# Reading an antibody interface on a streptococcal domain, one replacement at a time

The target is a conserved domain protein from *Streptococcus parauberis*; the sequence shown may be only one domain of it. The binder was an antibody Fv, a heavy and a light variable domain. Every structure and every outcome below came from computation, and none has been tested at the bench.

Target sequence: MIKMRKLLISGAALTTSLGLMLISDTQTVVAEGQTPAVVAPGPVTGRQVIVTSNYRKDTTIMDIGIQLGADLQGGSQAKINLLDANKQVINTIDYTLASGQGKMTAWFDMKGYPAGQYSIQVTISDRKGNETVEADPFTYPLN

Starting binder, the first reference: VH: EVQLVESGGGLVQPGGSLRLSCAASGFTFSDYHMSWVRQAPGKGLEWVSLIFYFDFTIYADSVKGRFIISRDNSKNTLYLQMNSLRAEDTAVYYCARIGPPPSMDVWGQGTTVTVSS VL: DIQLTQSPSFLSASVGDRVTITCRASQGFNKLLAWYQQKPGKAPKLLIYGTDKLQSGVPSRFSGSGSGTEFKLTISSLQPEDFATYYCQQFGQNYPATFGQGTRLEIK

Computed backbone of the complex, before any changes:
């Protein structure tokens, strides 16, 4: 049985990609048993930020894919925060997306963190403002 | 035993297309990110594309818009559709499994693509 | 992009020598760095992952180290089967995942 957990996506309803899981139009989930969250649908438009993340079975690695809507591709700053159960930022990845860049990936190695709940927060910033998406918590280690 | 076996390489004219396949066995294919890496004759390794196990895809700038990575988990197969081929695409193409922590922990033997008029 | 530059590009050494190959990154990253060995006509083989972790089945004479922008692969006592080309690769916080240009290790 695959459990689905929600990931809130800033400013957009999500649509399913062909041949992939049907996901609710507001959220994407990291499930026990490693069900993927949202698979990006067709072209991502506007100021959407789609974050796809999964904590890989039998690993210490949290994998993150980020896709930007067209209006965020004029040059943006990405900040990817790892949050603990108290919503404290415990690790951060900063990355500058060049003009025309609409996708990036990131990884957090969870090795050395205590067992507990964590979440991923992504903020994309440009001249027009910020777009922030925060996922539902995931449990480390996955068992 | 864990294996990756590429196929579909060959000789093609500039502007042509080829589809490469990578058959996986000995592991749960649907749990792994997969990648294509190429090596031009006498040259080093060049990363081409990556697909997450949840189908998120990333391409090198040199192939973006021309190559399409995909996977079929029911067939344990990774694909690379290569369109609008150019002479500089001539290489041995390897498929690789991305293990945890990220590293290319299993490689196929490669398939050769030659783009020549 | 994180660019990786290996040094030296060529290394000539004798069986039994201690050899070190250096990989320099254009900026710091999360130490998700791997080392590969490739022999002519063969696919690359993973030696080291996560900077300093030895892949299963790789002899213990291989080791990795580094932090920040400088990483090293060391072979403590070179064996005849170690003559090959060596590549570093980063899986930092960003795309693309890049390789160093390679270091060819030859018998003296």
């Amino acid at each position: 049985m695959i459990k689905m957990r929600k990931l809130l996506i800033s400013g957009a309803a999500l649509t399913t990609s062909l041949g992939l899981m049907l996901i609710s139009d507001t959220q994407t989930v990291v499930a026990e048993g490693q069900t993927p969250a949202v698979v990006a649908p067709g072209p991502v438009t506007g100021r959407q930020v789609i974050v796809t993340s999964n904590y890989r079975k039998d690993t210490t690695i949290m994998d993150i894919g980020i896709q930007l809507g067209a209006d965020l591709q004029g040059g943006s700053q990405a900040k990817i925060n790892l949050l603990d159960a108290n919503k404290q930022v415990i690790n951060t990845i900063d990355y500058t997306l060049a003009s025309g860049q609409g996708k990036m990936t990131a990884w957090f190695d969870m090795k050395g963190y205590p067992a507990g709940q964590y979440s991923i927060q992504v903020t994309i910033s440009d001249r027009k403002g910020n777009e922030t998406v925060e996922a539902d918590p995931f449990t480390y280690p996955l068992n | 035993e864990v294996q990756l076996v590429e196929s579909g390489g060959g000789l093609v004219q500039p502007g042509g297309s080829l589809r490469l396949s990578c058959a996986a066995s000995g592991f749960t294919f649907s749990d792994y990110h997969m990648s294509w890496v190429r090596q031009a004759p006498g040259k080093g390794l060049e990363w081409v594309s990556l697909i997450f196990y949840f189908d998120f895809t990333i391409y090198a700038d040199s192939v973006k818009g021309r190559f399409i990575i995909s996977r079929d988990n029911s067939k344990n197969t990774l694909y690379l559709q290569m369109n609008s081929l150019r002479a500089e695409d001539t290489a041995v193409y390897y498929c690789a499994r991305i293990g945890p922590p990220p590293s290319m922990d299993v490689w196929g033997q490669g398939t050769t693509v030659t783009v020549s008029s | 992009d994180i660019q990786l530059t290996q040094s030296p590009s060529f290394l000539s050494a004798s069986v039994g020598d201690r050899v070190t190959i250096t990989c320099r990154a254009s900026q710091g990253f999360n130490k998700l760095l791997a080392w590969y060995q490739q022999k002519p006509g063969k696919a690359p083989k993973l030696l080291i992952y996560g900077t300093d972790k030895l892949q299963s089945g790789v002899p213990s004479r291989f080791s990795g180290s580094g932090s920040g922008t400088e990483f090293k692969l060391t072979i403590s006592s070179l064996q005849p089967e170690d003559f090959a080309t060596y590549y570093c690769q980063q899986f930092g916080q960003n795309y693309p995942a890049t390789f160093g240009q390679g270091t060819r290790l030859e018998i003296k």

Binder residues carry the prefix H: (heavy chain) or L: (light chain), and residues without a prefix belong to the target. Numbering runs sequentially along each chain.

## The site and the starting interface

The site is a patch of strands bordered by loops. It mixes charged residues (Arg56, Lys57, Asp58, Asp63, Lys103) with greasy and aromatic ones (Ile66, Ile93, Tyr95, Trp107).

In the starting model, the second heavy-chain loop, CDR-H2, did much of the work. H:Phe54 lay against Thr52 and Asn54, H:Phe56 against Gly65, Ile66, Lys103 and Thr105, and H:Ile58 against Lys103, Met104 and Thr105. The H:Thr57 backbone hydrogen-bonded to Lys103. In CDR-H1, H:His33 hydrogen-bonded to Arg56 and Asp63. The light chain covered Trp107, Ile93 and Tyr95.

Each candidate was built on the reference, the best design so far, and compared with it.

## H:F54P, H:P101I and L:G92N

This candidate changed three loops. H:Phe54 packed against Thr52 and Asn54, while H:Pro101 (CDR-H3) only grazed Ile61 and L:Gly92 (CDR-L3) only grazed Trp107.

Here's the takeaway for H:F54P, H:P101I and L:G92N: predicted binding deteriorated sharply, and the reference stayed. The model gave no reliable placement for the new side chains. Proline lacks phenylalanine's aromatic ring, which may have cost contact at H:54, but the three effects cannot be separated.

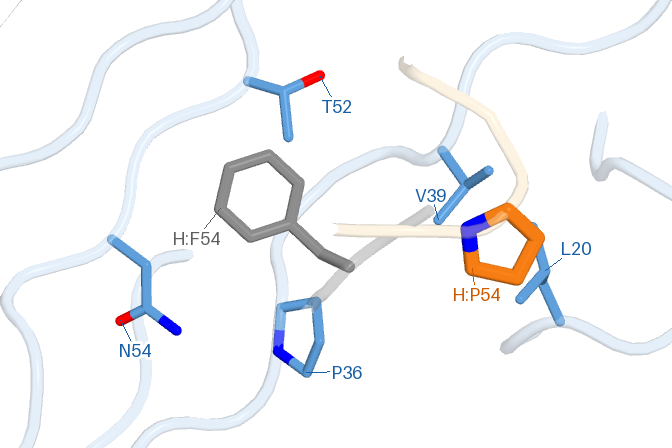
H:F54P near Thr52 and Asn54, laid onto the reference's pose, with the old side chain gray, the new one orange and the target's residues blue. In every panel, a dashed line is a polar contact in that particular model; the text counts only contacts that most of the models share.

## H:F56L, L:L32G and L:N94P

H:Phe56 filled the space beside Gly65, Ile66, Lys103 and Thr105. L:Leu32 (CDR-L1) covered Trp107, and L:Asn94 (CDR-L3) lay against Tyr95.

With these replacements, the binder likely ranked below the reference, which was kept. No trustworthy new contacts emerged. All three side chains became smaller or lost polar groups, so reduced contact is a plausible cause, though no single change can be blamed.

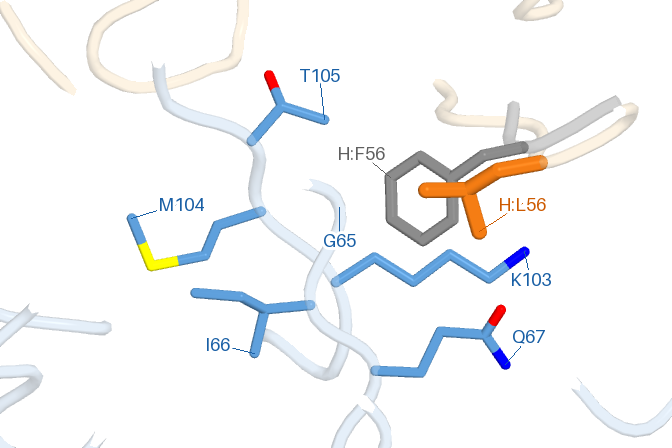
H:F56L beside Gly65, Ile66, Lys103 and Thr105.

## H:D31N

This was a single replacement in CDR-H1. H:Asp31 made only slight contact with Arg56 and Lys57, both positively charged.

In the presence of H:D31N, predicted binding to the target appeared greatly diminished, so H:Asp31 remained. The new side chain's position was uncertain. Asparagine is close to aspartate in size but carries no charge, so the likely loss was attraction to those two basic residues.

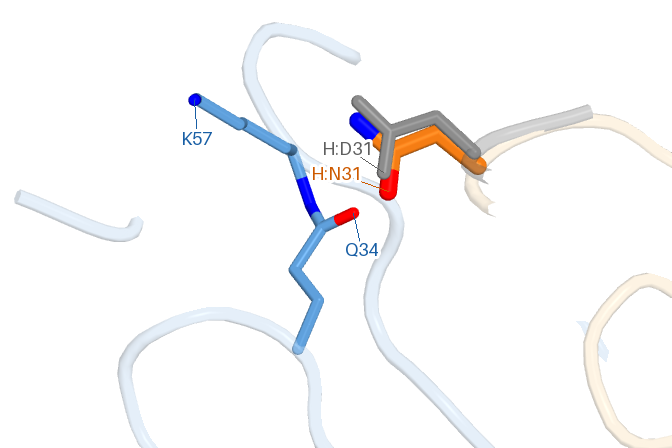
H:D31N near Lys57, laid onto the reference's pose.

## L:Q93R

In CDR-L3, L:Gln93 packed against Ile93.

For the L:Q93R variant, the interface with the target was predicted to bind no differently, and the reference was retained. The pose shifted: L:Arg93 still lay against Ile93, and its side chain gained a hydrogen bond to the backbone of Thr92. That extra bond brought no predicted net gain, perhaps because the shift offset it.

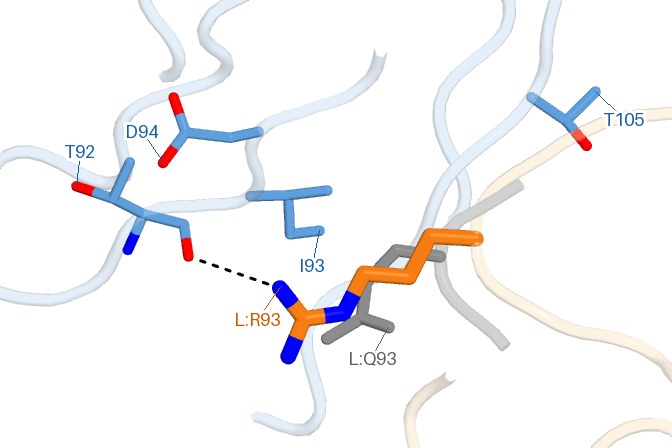
L:Q93R beside Thr92 and Ile93.

## H:F54L, H:I58N and H:P100W

H:Phe54 packed on Thr52 and Asn54, H:Ile58 on Lys103, Met104 and Thr105, and H:Pro100 (CDR-H3) on Thr59.

Here's the takeaway for H:F54L, H:I58N and H:P100W: predicted binding deteriorated by a large margin, and none was carried forward. The modelled contacts were too uncertain to read. Asparagine put a polar group where isoleucine had offered a greasy surface, which may have contributed; the other two changes may have too.

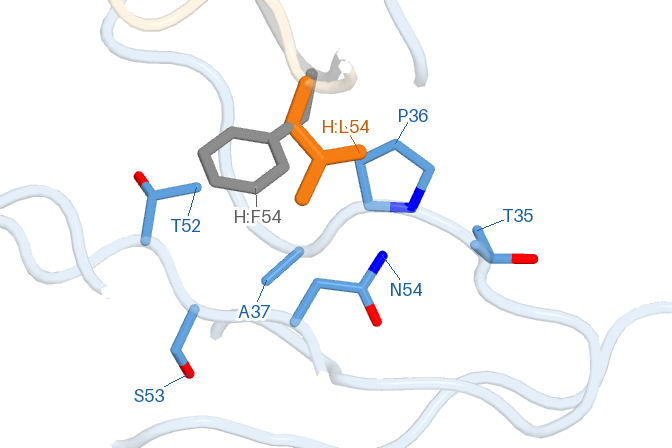
H:F54L near Thr52, Ser53 and Asn54, laid onto the reference's pose.

## H:F56V, L:N30D and L:Y95F

H:Phe56 again faced Gly65, Ile66, Lys103 and Thr105. L:Asn30 brushed Trp107, and L:Tyr95 made light contact with the target's Tyr95, Gln101, Lys103 and Thr105.

With this trio, the binder likely ranked far below the reference, which did not change. The replacements had no dependable pose. Valine is much smaller than phenylalanine and has no ring, so it probably filled less of the space at H:56, but the two light-chain changes are not excluded as causes.

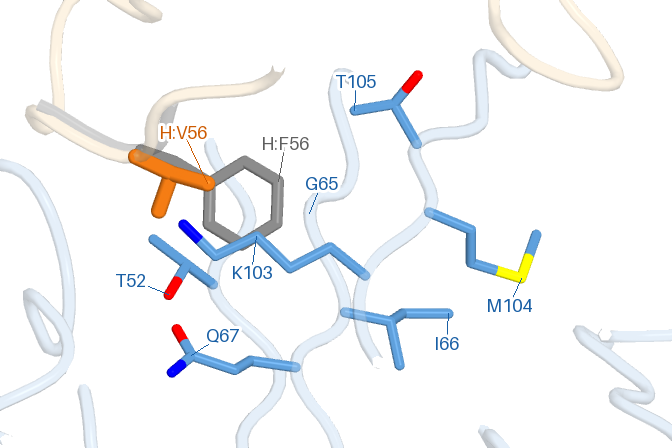
H:F56V beside Gly65, Ile66, Lys103 and Thr105, laid onto the reference's pose.

## L:N94T

L:Asn94 sat in CDR-L3, packed against Tyr95 of the target.

In the presence of L:N94T, predicted binding to the target appeared enhanced, so this candidate became the new reference. L:Thr94 kept the packing on Tyr95 and added a hydrogen bond to it. The pose also shifted, bringing H:Tyr53 against Lys57. Threonine has both a hydroxyl and a methyl group, a combination that likely suits a tyrosine, which is itself partly polar and partly greasy.

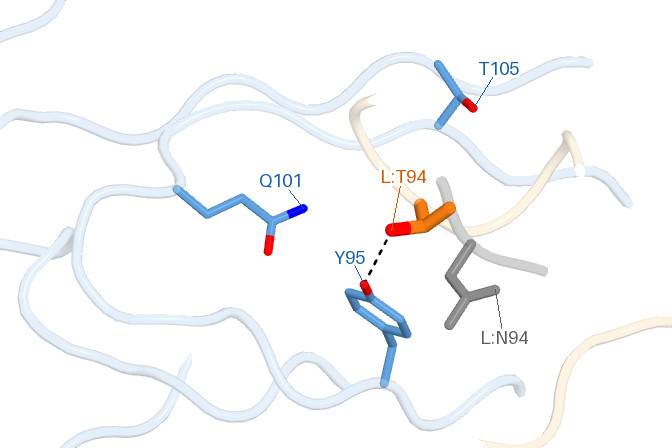
L:N94T beside Tyr95, Gln101 and Thr105.

## L:Q93R, now beside L:Thr94

The replacement seen earlier was tried again on the new reference, where L:Gln93 still packed against Ile93.

For the L:Q93R variant, the interface with the target was now predicted to bind far worse, and L:Gln93 stayed. Yet the model showed more contacts, not fewer. L:Arg93 hydrogen-bonded to Asn91 and to the backbone of Thr92, still packed on Ile93, and shared a backbone-to-backbone hydrogen bond with Trp107. H:Asp31 formed a salt bridge with Lys57, while H:Phe54 lost its packing on Ser53. These contacts do not explain the drop, a reminder that counting interactions is not the same as ranking a design.

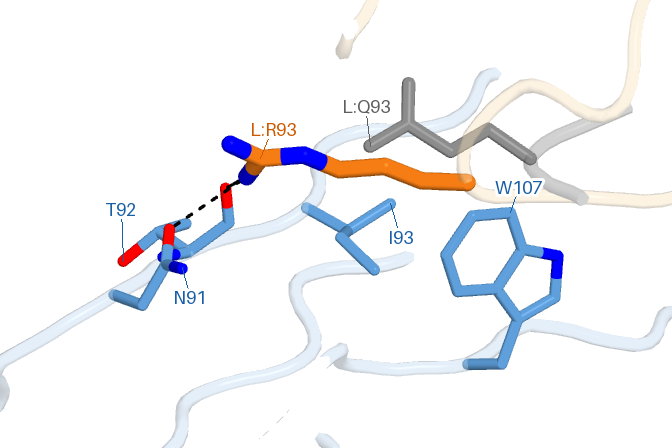
L:Q93R near Asn91, Thr92, Ile93 and Trp107, with the old binder laid onto the new pose.

## H:F56L, H:T57V and H:P102E

H:Phe56 kept its packing on Gly65, Ile66, Lys103 and Thr105. The backbone of H:Thr57 hydrogen-bonded to Lys103, and H:Pro102 (CDR-H3) lightly touched Arg56 and Trp107.

Here's the takeaway for H:F56L, H:T57V and H:P102E: predicted binding deteriorated greatly, leaving the reference with L:N94T in place. No new contact could be trusted. Leucine is still greasy but lacks the aromatic ring, one possible cost among three simultaneous changes.

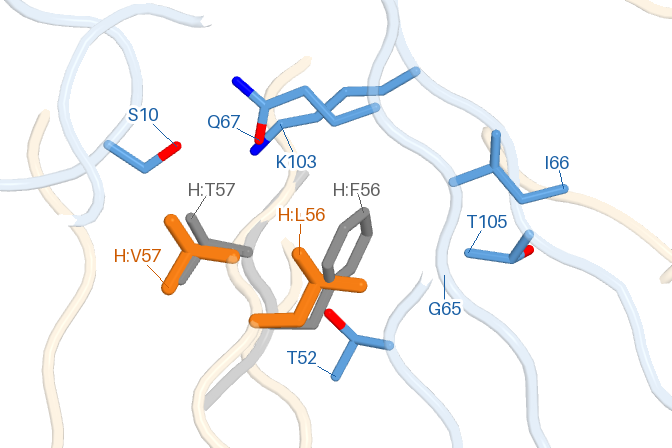
H:F56L and H:T57V near Gly65, Ile66, Lys103 and Thr105, laid onto the reference's pose.

## H:F54W, H:F56L and L:Q93N

In this reference, H:Phe54 packed against Thr52, Ser53, Asn54 and Asp63. H:Phe56 held its usual place, and L:Gln93 lay on Ile93.

With these replacements, the binder likely ranked far below the reference, which carried on unchanged. The new side chains could not be placed with confidence. Tryptophan is aromatic but bulkier than phenylalanine, so it may have fitted poorly at H:54; the candidate cannot show whether that mattered more than its companions.

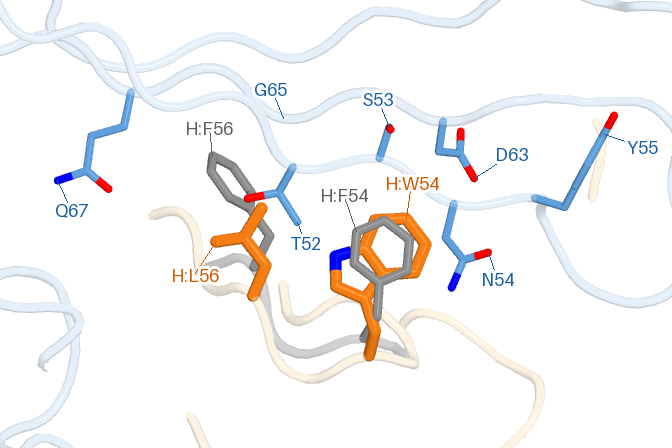
H:F54W and H:F56L near Thr52, Ser53, Asn54, Asp63 and Gly65, laid onto the reference's pose.

## H:P102E

Here the CDR-H3 replacement stood alone. H:Pro102 made slight contact with Arg56 and Trp107.

In the presence of H:P102E, predicted binding to the target appeared greatly diminished, and H:Pro102 was kept. This change was therefore damaging by itself in the predictions. Attraction between glutamate and Arg56 might have been expected to help, so charge does not account for the result. Placing a charged group near the largely greasy Trp107 is a possible cost, but the pose was too uncertain to confirm it.

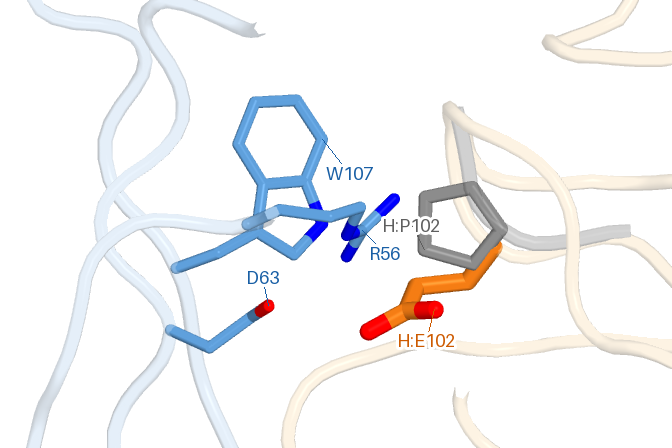
H:P102E near Arg56, Asp63 and Trp107, laid onto the reference's pose.

## H:F56Q

This candidate isolated position H:56, where phenylalanine packed against Gly65, Ile66, Lys103 and Thr105.

For the H:F56Q variant, the interface with the target was predicted to bind far worse, so the phenylalanine stayed. No clear replacement contacts appeared. Glutamine is polar and has no ring, making it a likely poor substitute for a greasy aromatic side chain beside Ile66.

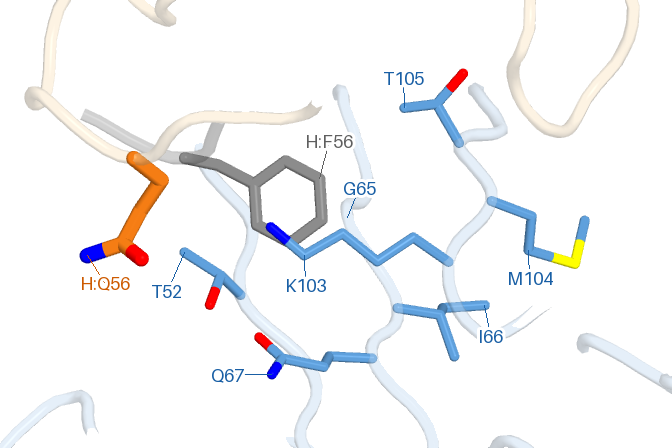
H:F56Q beside Gly65, Ile66, Lys103 and Thr105, laid onto the reference's pose.

## H:P100K, H:P101D and L:L33V

H:Pro100 packed on Thr59, and H:Pro101 lightly touched Arg56 and Ile61. L:Leu33 in CDR-L1 had no steady contact with the target.

Here's the takeaway for H:P100K, H:P101D and L:L33V: predicted binding improved by a large margin, and all three joined L:N94T in the new reference. H:Lys100 formed a salt bridge with Asp58, its side chain hydrogen-bonded to the backbone of Lys57, and it packed on Lys57 and Thr59. H:Asp101 only grazed Arg56, and L:Val33 still lacked a steady contact. The new charge pairing with Asp58 is the most visible likely reason, but the three changes were never separated.

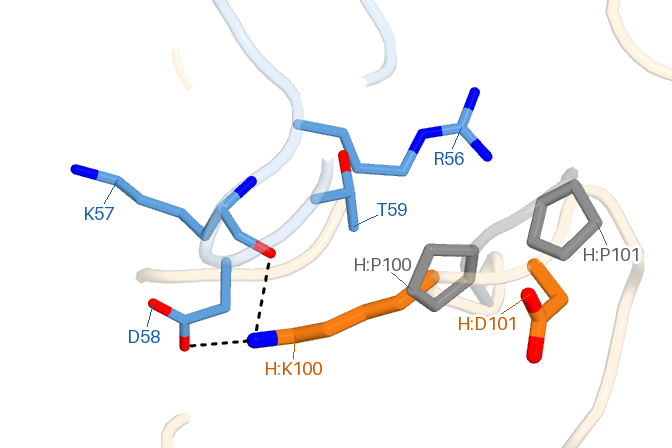
H:P100K and H:P101D near Arg56, Lys57, Asp58 and Thr59, with the old binder laid onto the new pose.

## H:F56G, L:G92S and L:Q93R

H:Phe56 retained its four neighbors. L:Gly92 skimmed Thr105, Ala106 and Trp107, and L:Gln93 now shared a backbone-to-backbone hydrogen bond with Thr105.

With this set, the binder likely ranked far below the reference, which held. The model offered no firm new contacts. Glycine has no side chain to fill the space left by phenylalanine, a probable loss, though L:Q93R or L:G92S could also have contributed.

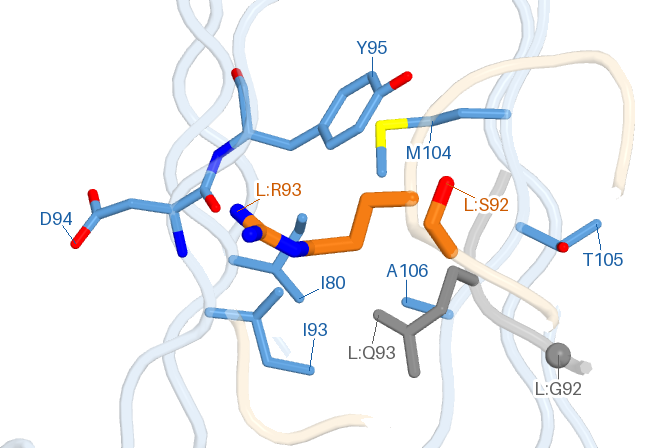
L:Q93R and L:G92S near Ile93, Thr105 and Ala106, laid onto the reference's pose.

## H:F56G, H:I58V and L:Q93R

Two of those replacements returned with a new partner. H:Phe56 and L:Gln93 had the contacts just described, and H:Ile58 packed on Lys103 and Met104.

In the presence of this trio, predicted binding to the target appeared greatly diminished, and nothing was adopted. The resulting pose was again unreliable. Valine is greasy like isoleucine but slightly smaller, so the emptied H:56 position seems the likelier problem, without being proven so.

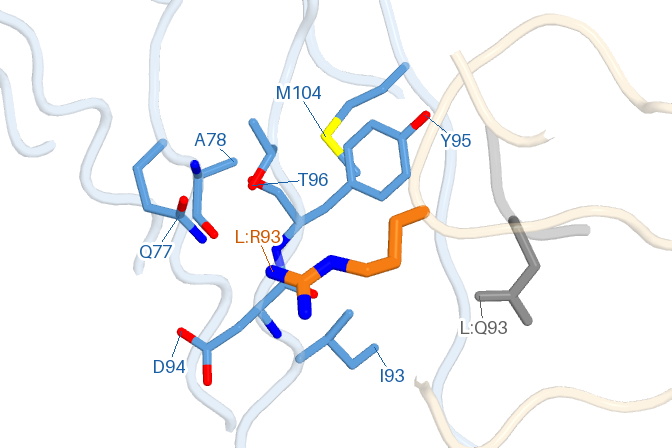
L:Q93R near Ile93, Asp94, Tyr95 and Met104, laid onto the reference's pose.

## H:F56G, H:M104F and L:Q93R

The third partner was in CDR-H3: H:Met104 had no steady target contact. H:Phe56 and L:Gln93 had the same roles as before.

For this variant, the interface with the target was predicted to bind far worse, and the reference stood. No dependable contacts replaced the old ones. Loss of the phenylalanine side chain at H:56 is again a reasonable suspect, but L:Q93R was present too.

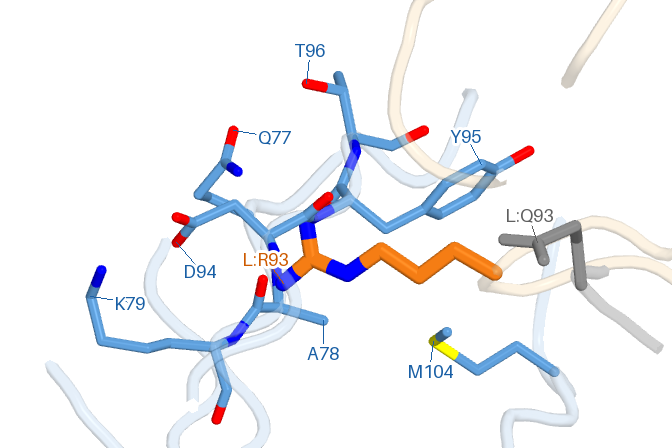
L:Q93R near Asp94, Tyr95, Thr96 and Met104, laid onto the reference's pose.

## The final design

The best-ranked design carried H:P100K, H:P101D, L:L33V and L:N94T, and was predicted to bind far better than the starting binder.

Final binder sequence: VH: EVQLVESGGGLVQPGGSLRLSCAASGFTFSDYHMSWVRQAPGKGLEWVSLIFYFDFTIYADSVKGRFIISRDNSKNTLYLQMNSLRAEDTAVYYCARIGKDPSMDVWGQGTTVTVSS VL: DIQLTQSPSFLSASVGDRVTITCRASQGFNKLVAWYQQKPGKAPKLLIYGTDKLQSGVPSRFSGSGSGTEFKLTISSLQPEDFATYYCQQFGQTYPATFGQGTRLEIK

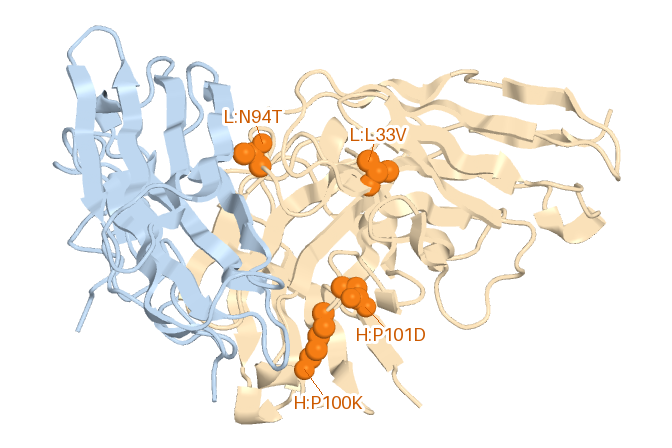
The whole final complex, with the target pale blue, the binder pale orange and the side chains that differ from the start shown as orange spheres.

## What this target wants from a binder

The predictions favor a large aromatic side chain at H:56, against Gly65, Ile66, Lys103 and Thr105. Leucine, valine, glutamine and glycine all accompanied losses there, although only glutamine was tested alone. Phenylalanine also looks best at H:54, but its proline, leucine and tryptophan replacements always came with other changes.

Around the charged loop, the predictions favor matching charges: a negative H:Asp31 near Arg56 and Lys57, and a positive H:Lys100 facing Asp58. The first is supported by a single replacement; the second arrived with two others. H:Pro102 is best left alone, since glutamate there was predicted to be costly by itself.

On the light chain, a small side chain with a hydroxyl at L:94 suits Tyr95, as L:N94T showed alone. L:Gln93 is the safer choice beside it: arginine was neutral before that change and strongly unfavorable after it. The broader lesson is to avoid trimming or adding polarity at H:56, and to retest a replacement whenever its surroundings change.